Substitutions in a minibinder against RegA

The target was the photosynthetic apparatus regulatory protein RegA from Fundidesulfovibrio.

Target sequence: MQQEPIELLVVDDETPVRLSLAAYLEDEGFRVRTAESAEQAISSATEHPPVLAVVDLRLPGMDGASLILELAKRLPGMKFLIHTGSTKFSLSDDLKSAGLDDSQVFFKPVLDMGDMAAKILQLVQGPTR

Starting binder: DDDDDDRRRRRRRRRRRMRRLIGGEDPEKVLFEIYPYLLLQIIRFAELTDDPEEVEKYRRKAINHFIRIYRRLFDPD

Structure prediction before any mutation:
């Protein structure tokens, strides 16, 4: 009878951001794993694919945009949100071709965390378009 | 009652998940890092909105979030 929770991966190298976001999303009913680097995220997602990843653009080594492109290639159908403090960020053509649009970009601080949870549900449960 | 058992079981699952999320890190160190981050989020939210009721709503959500993290790390069942 237990419904399997939607499994998410949160990727952020700043511990308070990563853990606070993960705890919030757990409170919303998601099951959340975390990764502190792109390499850790790739390893975790390859072993047990999440339905969606929330990715910070600034990561050590491989940046978050490159991580999204790599994961989209390895795991077709995986969804993404960007969670960034970079106020001048705009989606590259590569990210748009991978299926992301501006509604999947959340700038820090997120003004209403309920908006993030709702977007996750929309992307995961309402794929009609 | 079955409702009490279910609430207790859900609380234990949330606690185990929170403990897993912090890995082997010291829970006090984790809270010490999270607290100033959440305070900063409240301050920045207040700088970005003109509506004092929305600021208060955000503040309450952030405080409740911190309390839930604290309880998962430190409260017994």
């Amino acid at each position: 009878m237990q419904q399997e929770p939607i499994e998410l991966l949160v990727v952020d190298d700043e511990t308070p951001v990563r853990l606070s976001l993960a705890a919030y999303l757990e409170d919303e009913g998601f099951r959340v794993r975390t990764a502190e680097s792109a390499e850790q995220a790739i390893s975790s997602a390859t072993e047990h694919p999440p339905v969606l990843a929330v990715v910070d653009l600034r990561l050590p080594g491989m940046d978050g945009a490159s991580l999204i492109l790599e994961l989209a290639k390895r795991l077709p159908g995986m969804k993404f949100l960007i969670h960034t403090g970079s106020t001048k960020f705009s989606l590259s053509d590569d990210l748009k071709s991978a299926g992301l649009d501006d509604s999947q970009v959340f700038f820090k601080p997120v003004l209403d965390m309920g908006d993030m949870a709702a977007k996750i549900l929309q992307l995961v449960q309402g794929p009609t378009r | 009652d079955d409702d009490d058992d279910d609430r207790r079981r859900r609380r234990r699952r949330r606690r185990r998940r929170m403990r897993r999320l912090i890995g082997g890190e010291d829970p006090e160190k984790v809270l010490f890092e999270i607290y100033p981050y959440l305070l900063l989020q409240i301050i920045r939210f207040a700088e970005l909105t003109d509506d004092p009721e929305e600021v208060e709503k955000y503040r309450r959500k952030a405080i409740n979030h911190f309390i839930r993290i604290y309880r998962r790390l430190f409260d017994p069942d």

All structures were computer models, and all effects on binding were predicted from them, not measured.

The first mutant carried Y58K in the binder's third helix and scored below the starting design. Y58 had rested against target L111, and the lysine mutant could not be placed reliably. A charged, flexible side chain probably covered that leucine less well than an aromatic ring.

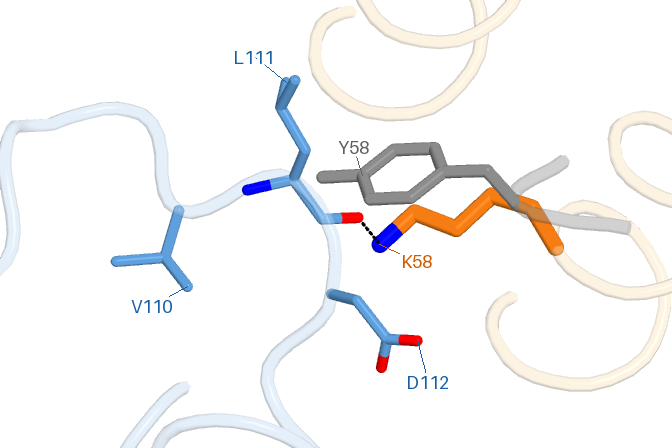
Y58K near target V110, L111 and D112, with the old side chain in gray, the new one in orange and target residues in blue. The close-ups each come from a single predicted structure, whose polar contacts are dashed; a bond that most other predictions lack is treated as absent in the text.

With H65N and I69F together, again in the third helix, predicted affinity fell. H65 had hydrogen-bonded to target S20, including its backbone, and touched target A23 and Y24, while I69 had leaned on the same alanine. The mutant's position was uncertain, and neither substitution could be singled out.

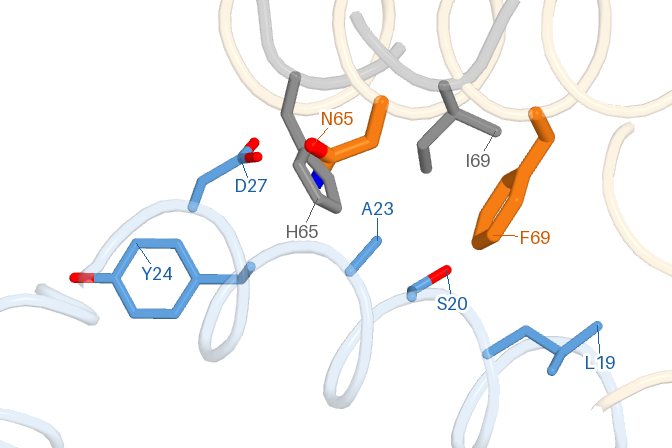
H65N and I69F beside target L19, S20, A23, Y24 and D27.

Pairing D6E with H65N was predicted to be harmful. Binder D6, in the first helix, had no consistent contact with the target, which made the loss of H65 the likelier cause. That was only an inference, as the mutant had no dependable model.

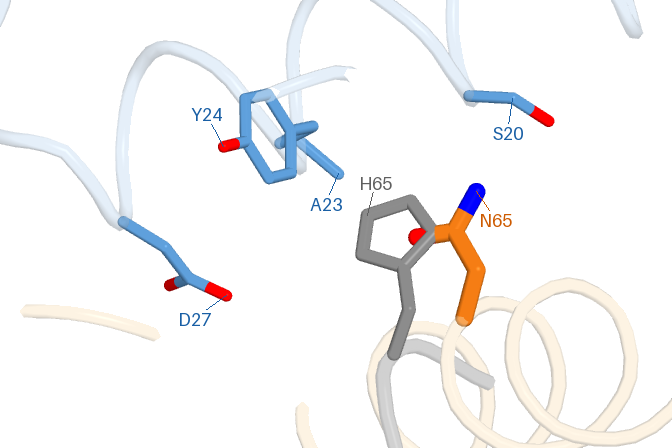
H65N with target S20, A23, Y24 and D27.

R72W, in the third helix, decreased predicted affinity. The arginine had formed a salt bridge with target D27, which neutral tryptophan cannot do. Losing that pairing was a plausible explanation, although the mutant's placement was unresolved.

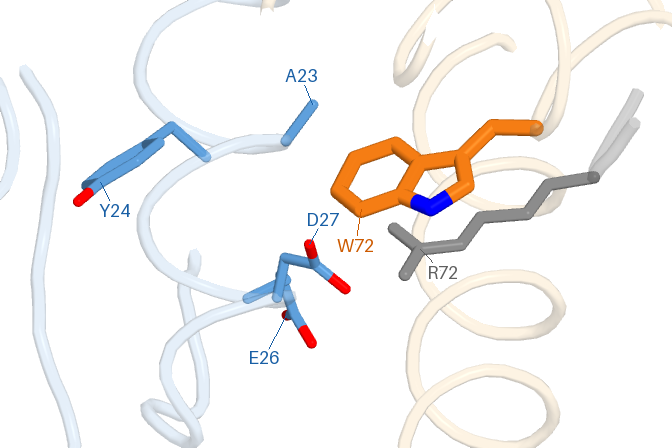
R72W near target A23, Y24, E26 and D27.

H65N alone scored below the starting design, so it could cause a loss without either earlier partner. Asparagine can form hydrogen bonds, but it is shorter and has no ring, and perhaps could not both reach target S20 and cover target A23 and Y24. Its actual contacts remained uncertain.

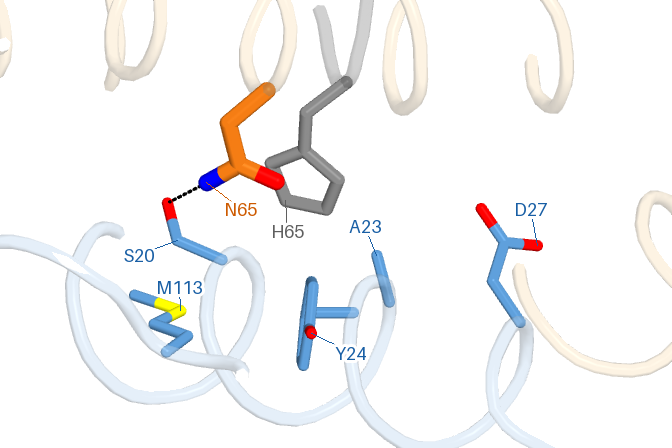
H65N among target S20, A23, Y24, D27 and M113.

When the first helix received M18F, predicted affinity rose sharply. Methionine had only grazed target A23, whereas phenylalanine lay against both L19 and A23 of the target. A broad, rigid ring seemed well suited to the nonpolar surface beside the small alanine. Binder L21 also shifted from target A22 to T34, and binder R72 gained contact with target A23. This became the best design so far, and M18F was carried forward.

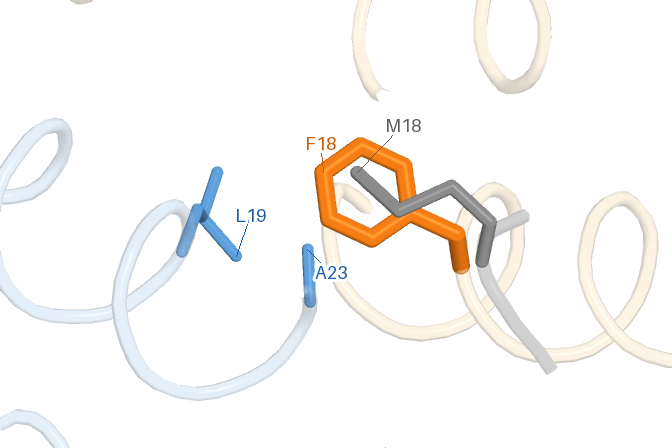
M18F beside target L19 and A23.

The mutant combining V30Y and H65S scored far below the M18F design. Binder V30, in the second helix, had made only slight contact with target L19, and tyrosine demanded much more room. Serine was probably too short to reproduce histidine's hydrogen bonds to target S20. Without a reliable complex, the two effects could not be separated.

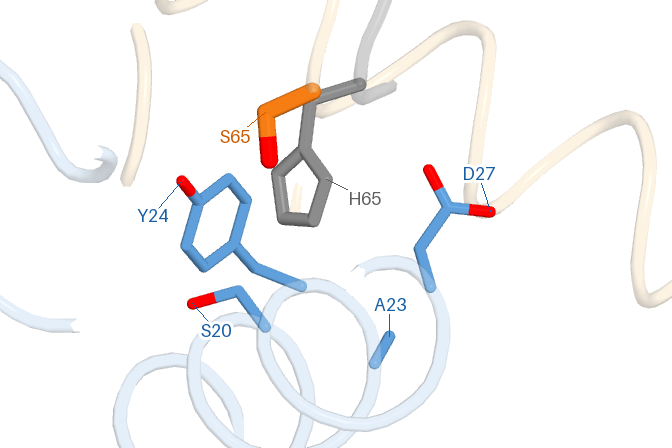
H65S facing target S20, A23, Y24 and D27.

I34V, in the second helix, was predicted to be very harmful. Both isoleucine and valine touched target P16, so the contacts did not explain the loss. The missing methyl group may have loosened the fit there or within the binder.

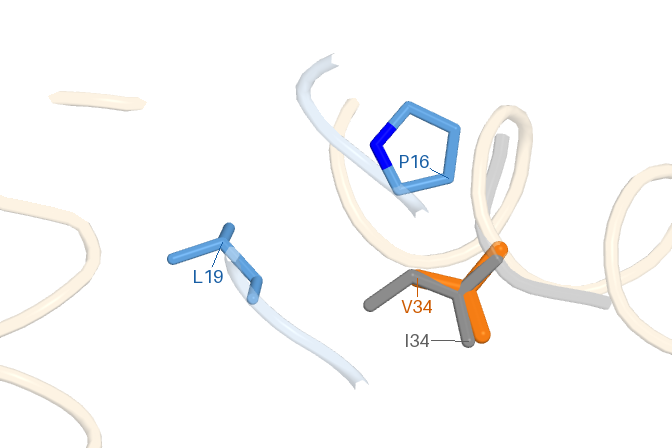
I34V next to target P16 and L19.

Predicted affinity fell steeply with I69F. In the best design so far, I69 sat against target S20 and A23. Such small residues allow a helix to approach closely, and a phenyl ring may have been too bulky for the gap, though the mutant's orientation was in doubt.

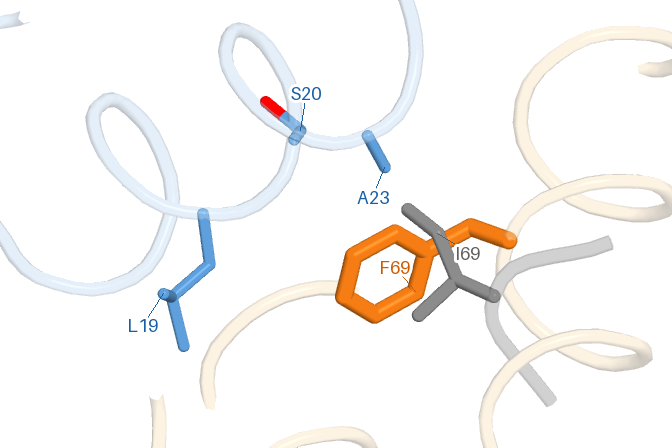
I69F opposite target L19, S20 and A23.

E25R and R72M together brought a large decrease in predicted affinity. Binder E25, in a loop, had made no lasting target contact, and its replacement put a positive charge near target R18. M72 still touched target A23 and D27 but could not keep the salt bridge. Binder R14 paired with target D27 instead, while binder E33 and Y37 lost contact with target P16 and S20, respectively. Repulsion, the lost bridge or both could have been responsible.

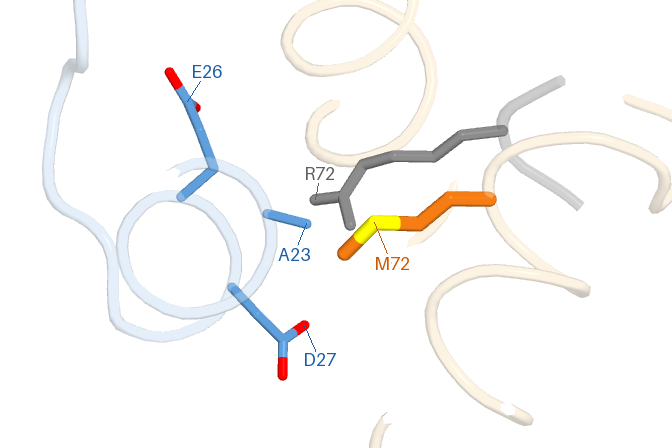
R72M with target A23, E26 and D27.

A mutant bearing H65Y and R72E scored well below the best design so far, and its position on the target was unclear. Tyrosine is longer than histidine and probably could not make the same hydrogen bonds to target S20. Glutamate would have faced target D27 with a like charge where there had been a salt bridge. Neither was tested alone.

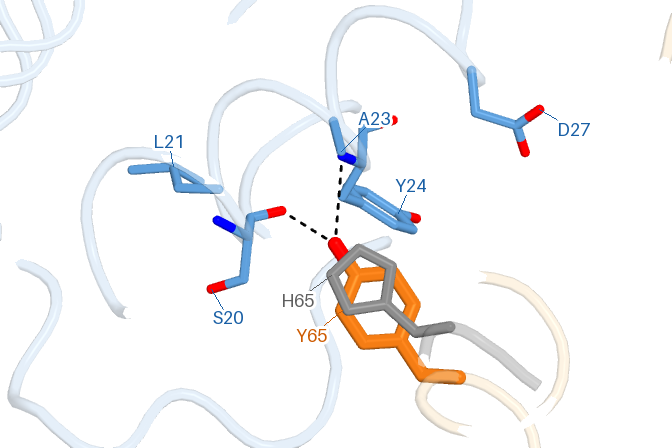
H65Y near target S20, L21, A23, Y24 and D27.

F18L greatly decreased predicted affinity. Phenylalanine had covered target L19 and A23, and the leucine mutant gave no trustworthy arrangement. Since methionine had also done much worse here, the position appeared to need the size or flat face of the ring, beyond hydrophobicity alone.

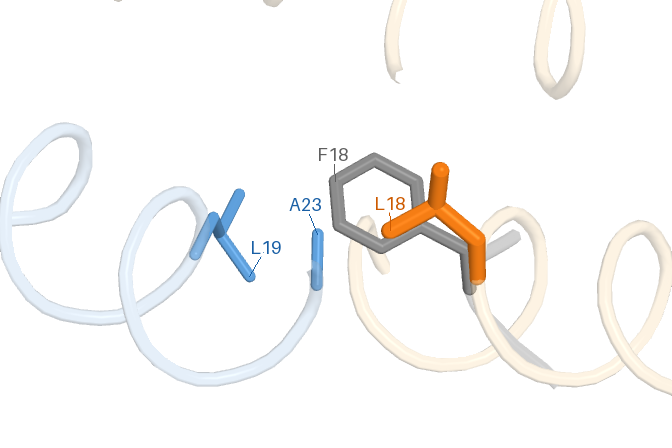
F18L alongside target L19 and A23.

For L21P, the predicted effect was severely harmful. Binder L21 had touched target T34 from the first helix. Proline lacks the backbone NH used in helical hydrogen bonding, so it may have distorted that helix as well as shortening the side chain. The resulting complex was too uncertain to confirm this.

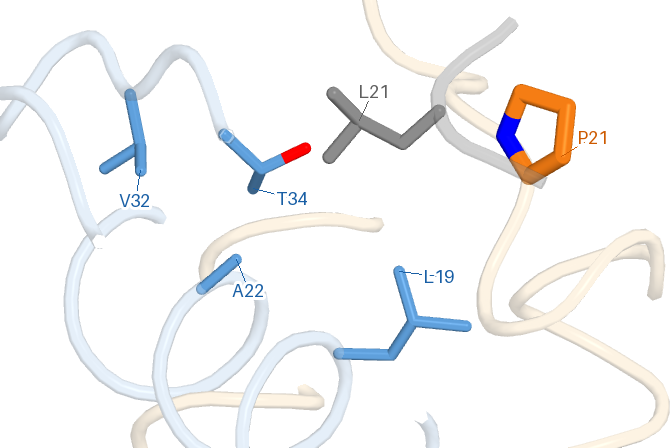
L21P, laid onto the earlier design's pose, near target L19, A22, V32 and T34.

With R17E and E33W, predicted affinity fell a long way. R17, in the first helix, had formed a salt bridge with target E26 while lying near the like charge of target R31. Glutamate would have reversed both relationships. E33, in the second helix, had touched target P16, where tryptophan would need more space. No convincing placement emerged to show which mattered.

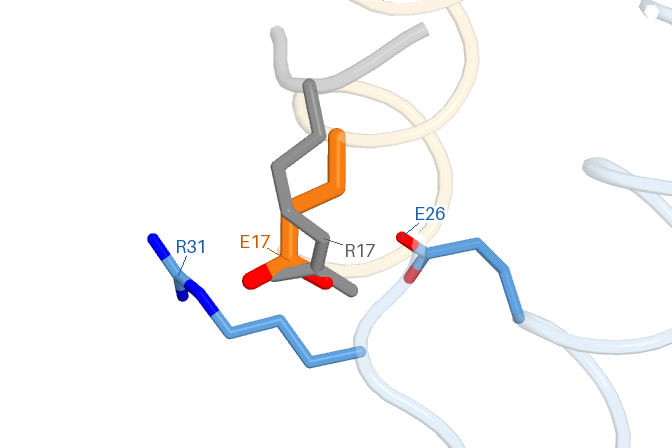
R17E near target E26 and R31.

The combination of L21M and F45V increased predicted affinity substantially. Where binder L21 had reached only target T34, methionine touched target L19, A22, V32 and T34. Its long, flexible side chain seemed able to follow the largely nonpolar surface between the target's helix and strand. In the second helix, V45 kept the contact that phenylalanine had made with target L111 and added target P109, perhaps because a smaller residue fitted that loop more closely. Neither could be credited separately. Both joined M18F in the best design so far.

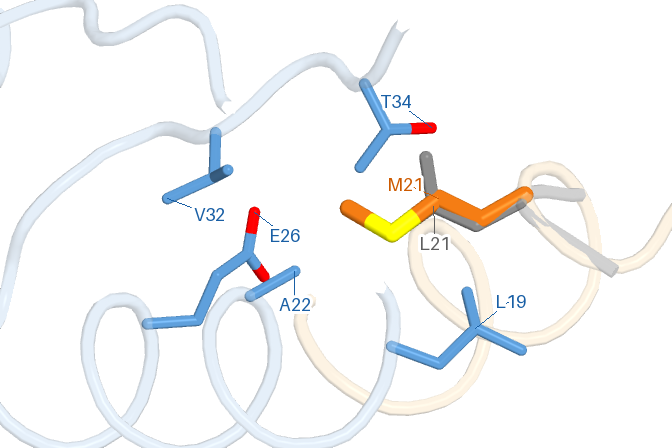
L21M among target L19, A22, E26, V32 and T34.

On this new background, I69F scored far below the best design so far. Isoleucine had still been resting on target S20 and A23, and the mutant again lacked a reliable placement. The repeat supported the idea that this spot had little spare room.

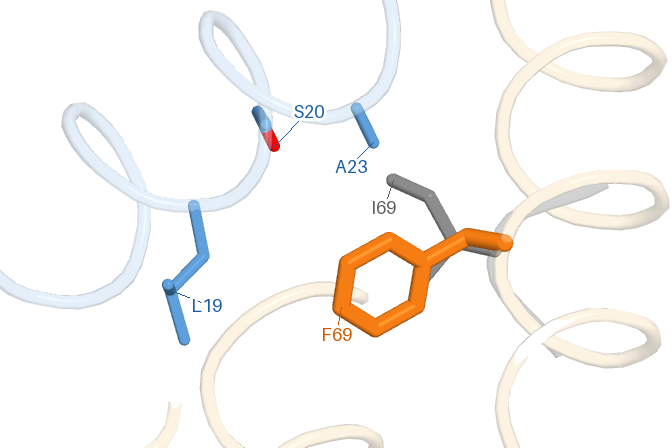
I69F facing target L19, S20 and A23.

R14M with M21D, both in the first helix, was predicted to be strongly harmful. M14 touched target E26 as arginine had, but without the complementary charge. D21 only brushed target T34, giving up methionine's contacts with target L19, A22 and V32. Other contacts rearranged too, with binder R17 leaving target E26 and binder V45 leaving target P109. A short, charged residue on a nonpolar patch looked the likelier problem, but it was not isolated.

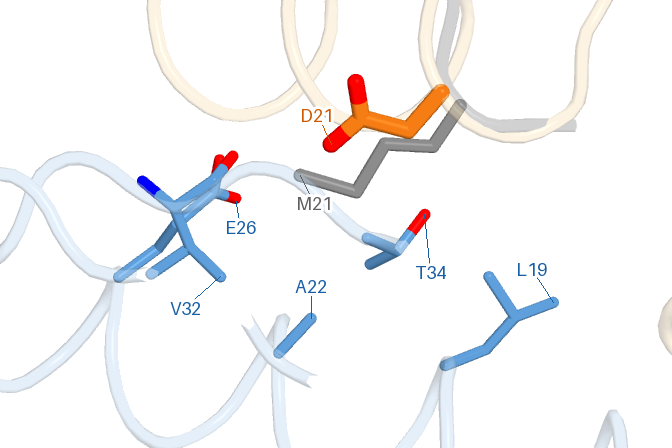
M21D near target L19, A22, E26, V32 and T34.

Predicted affinity decreased with Y37W in the second helix. Tryptophan touched target P16, V17 and S20, just as tyrosine had. Binder E33 moved from target P16 to T15, and binder H65 gained packing against target S20. The larger ring may have nudged its neighbors, but the contacts offered no clear cause.

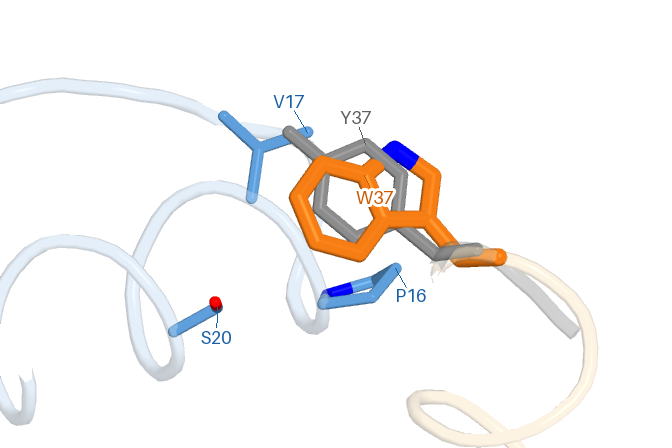
Y37W against target P16, V17 and S20.

E54L, in the third helix, was predicted to be harmless but no help, scoring about level with the best design so far. Glutamate had made no stable target contact, and leucine only skimmed target L111. The salt bridge between binder R68 and target D27 also disappeared, with little net effect. The substitution was not kept.

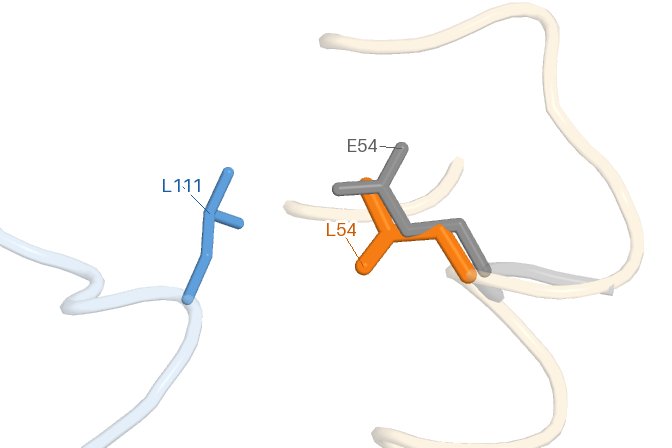
E54L near target L111.

The best design overall carried M18F, L21M and F45V. It scored far above the start, and its interface was predicted with confidence.

Final binder: DDDDDDRRRRRRRRRRRFRRMIGGEDPEKVLFEIYPYLLLQIIRVAELTDDPEEVEKYRRKAINHFIRIYRRLFDPD

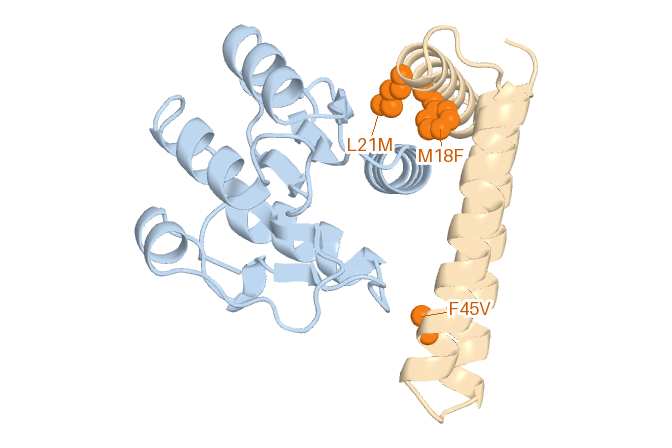
The final complex, with the target in pale blue, the binder in pale orange and side chains that differ from the start as orange spheres.

The predictions favored close, mostly nonpolar coverage of the target helix running through P16, L19, S20 and A23. On the binder, that meant an aromatic ring at F18, isoleucine at I34 and I69, tyrosine at Y37, and H65 for hydrogen bonds to target S20. The long, flexible M21 extended this coverage to target V32 and T34, and was favored together with a compact V45 against target P109 and L111. Binder Y58 supplied a further ring at target L111.

Around that core, the favored design met the target's acidic residues with positive charges: binder R17 at target E26, R68 and R72 at target D27, and K61 at target D112. R72 had the most support, since every mutant replacing it scored lower. The predictions argued against extra bulk at binder positions 37 and 69, smaller side chains at 18, 34 and 65, lysine at 58 and proline at 21. Less certainly, because they came only in pairs, they also disfavored aspartate at 21 and substitutions that brought like charges together across the interface.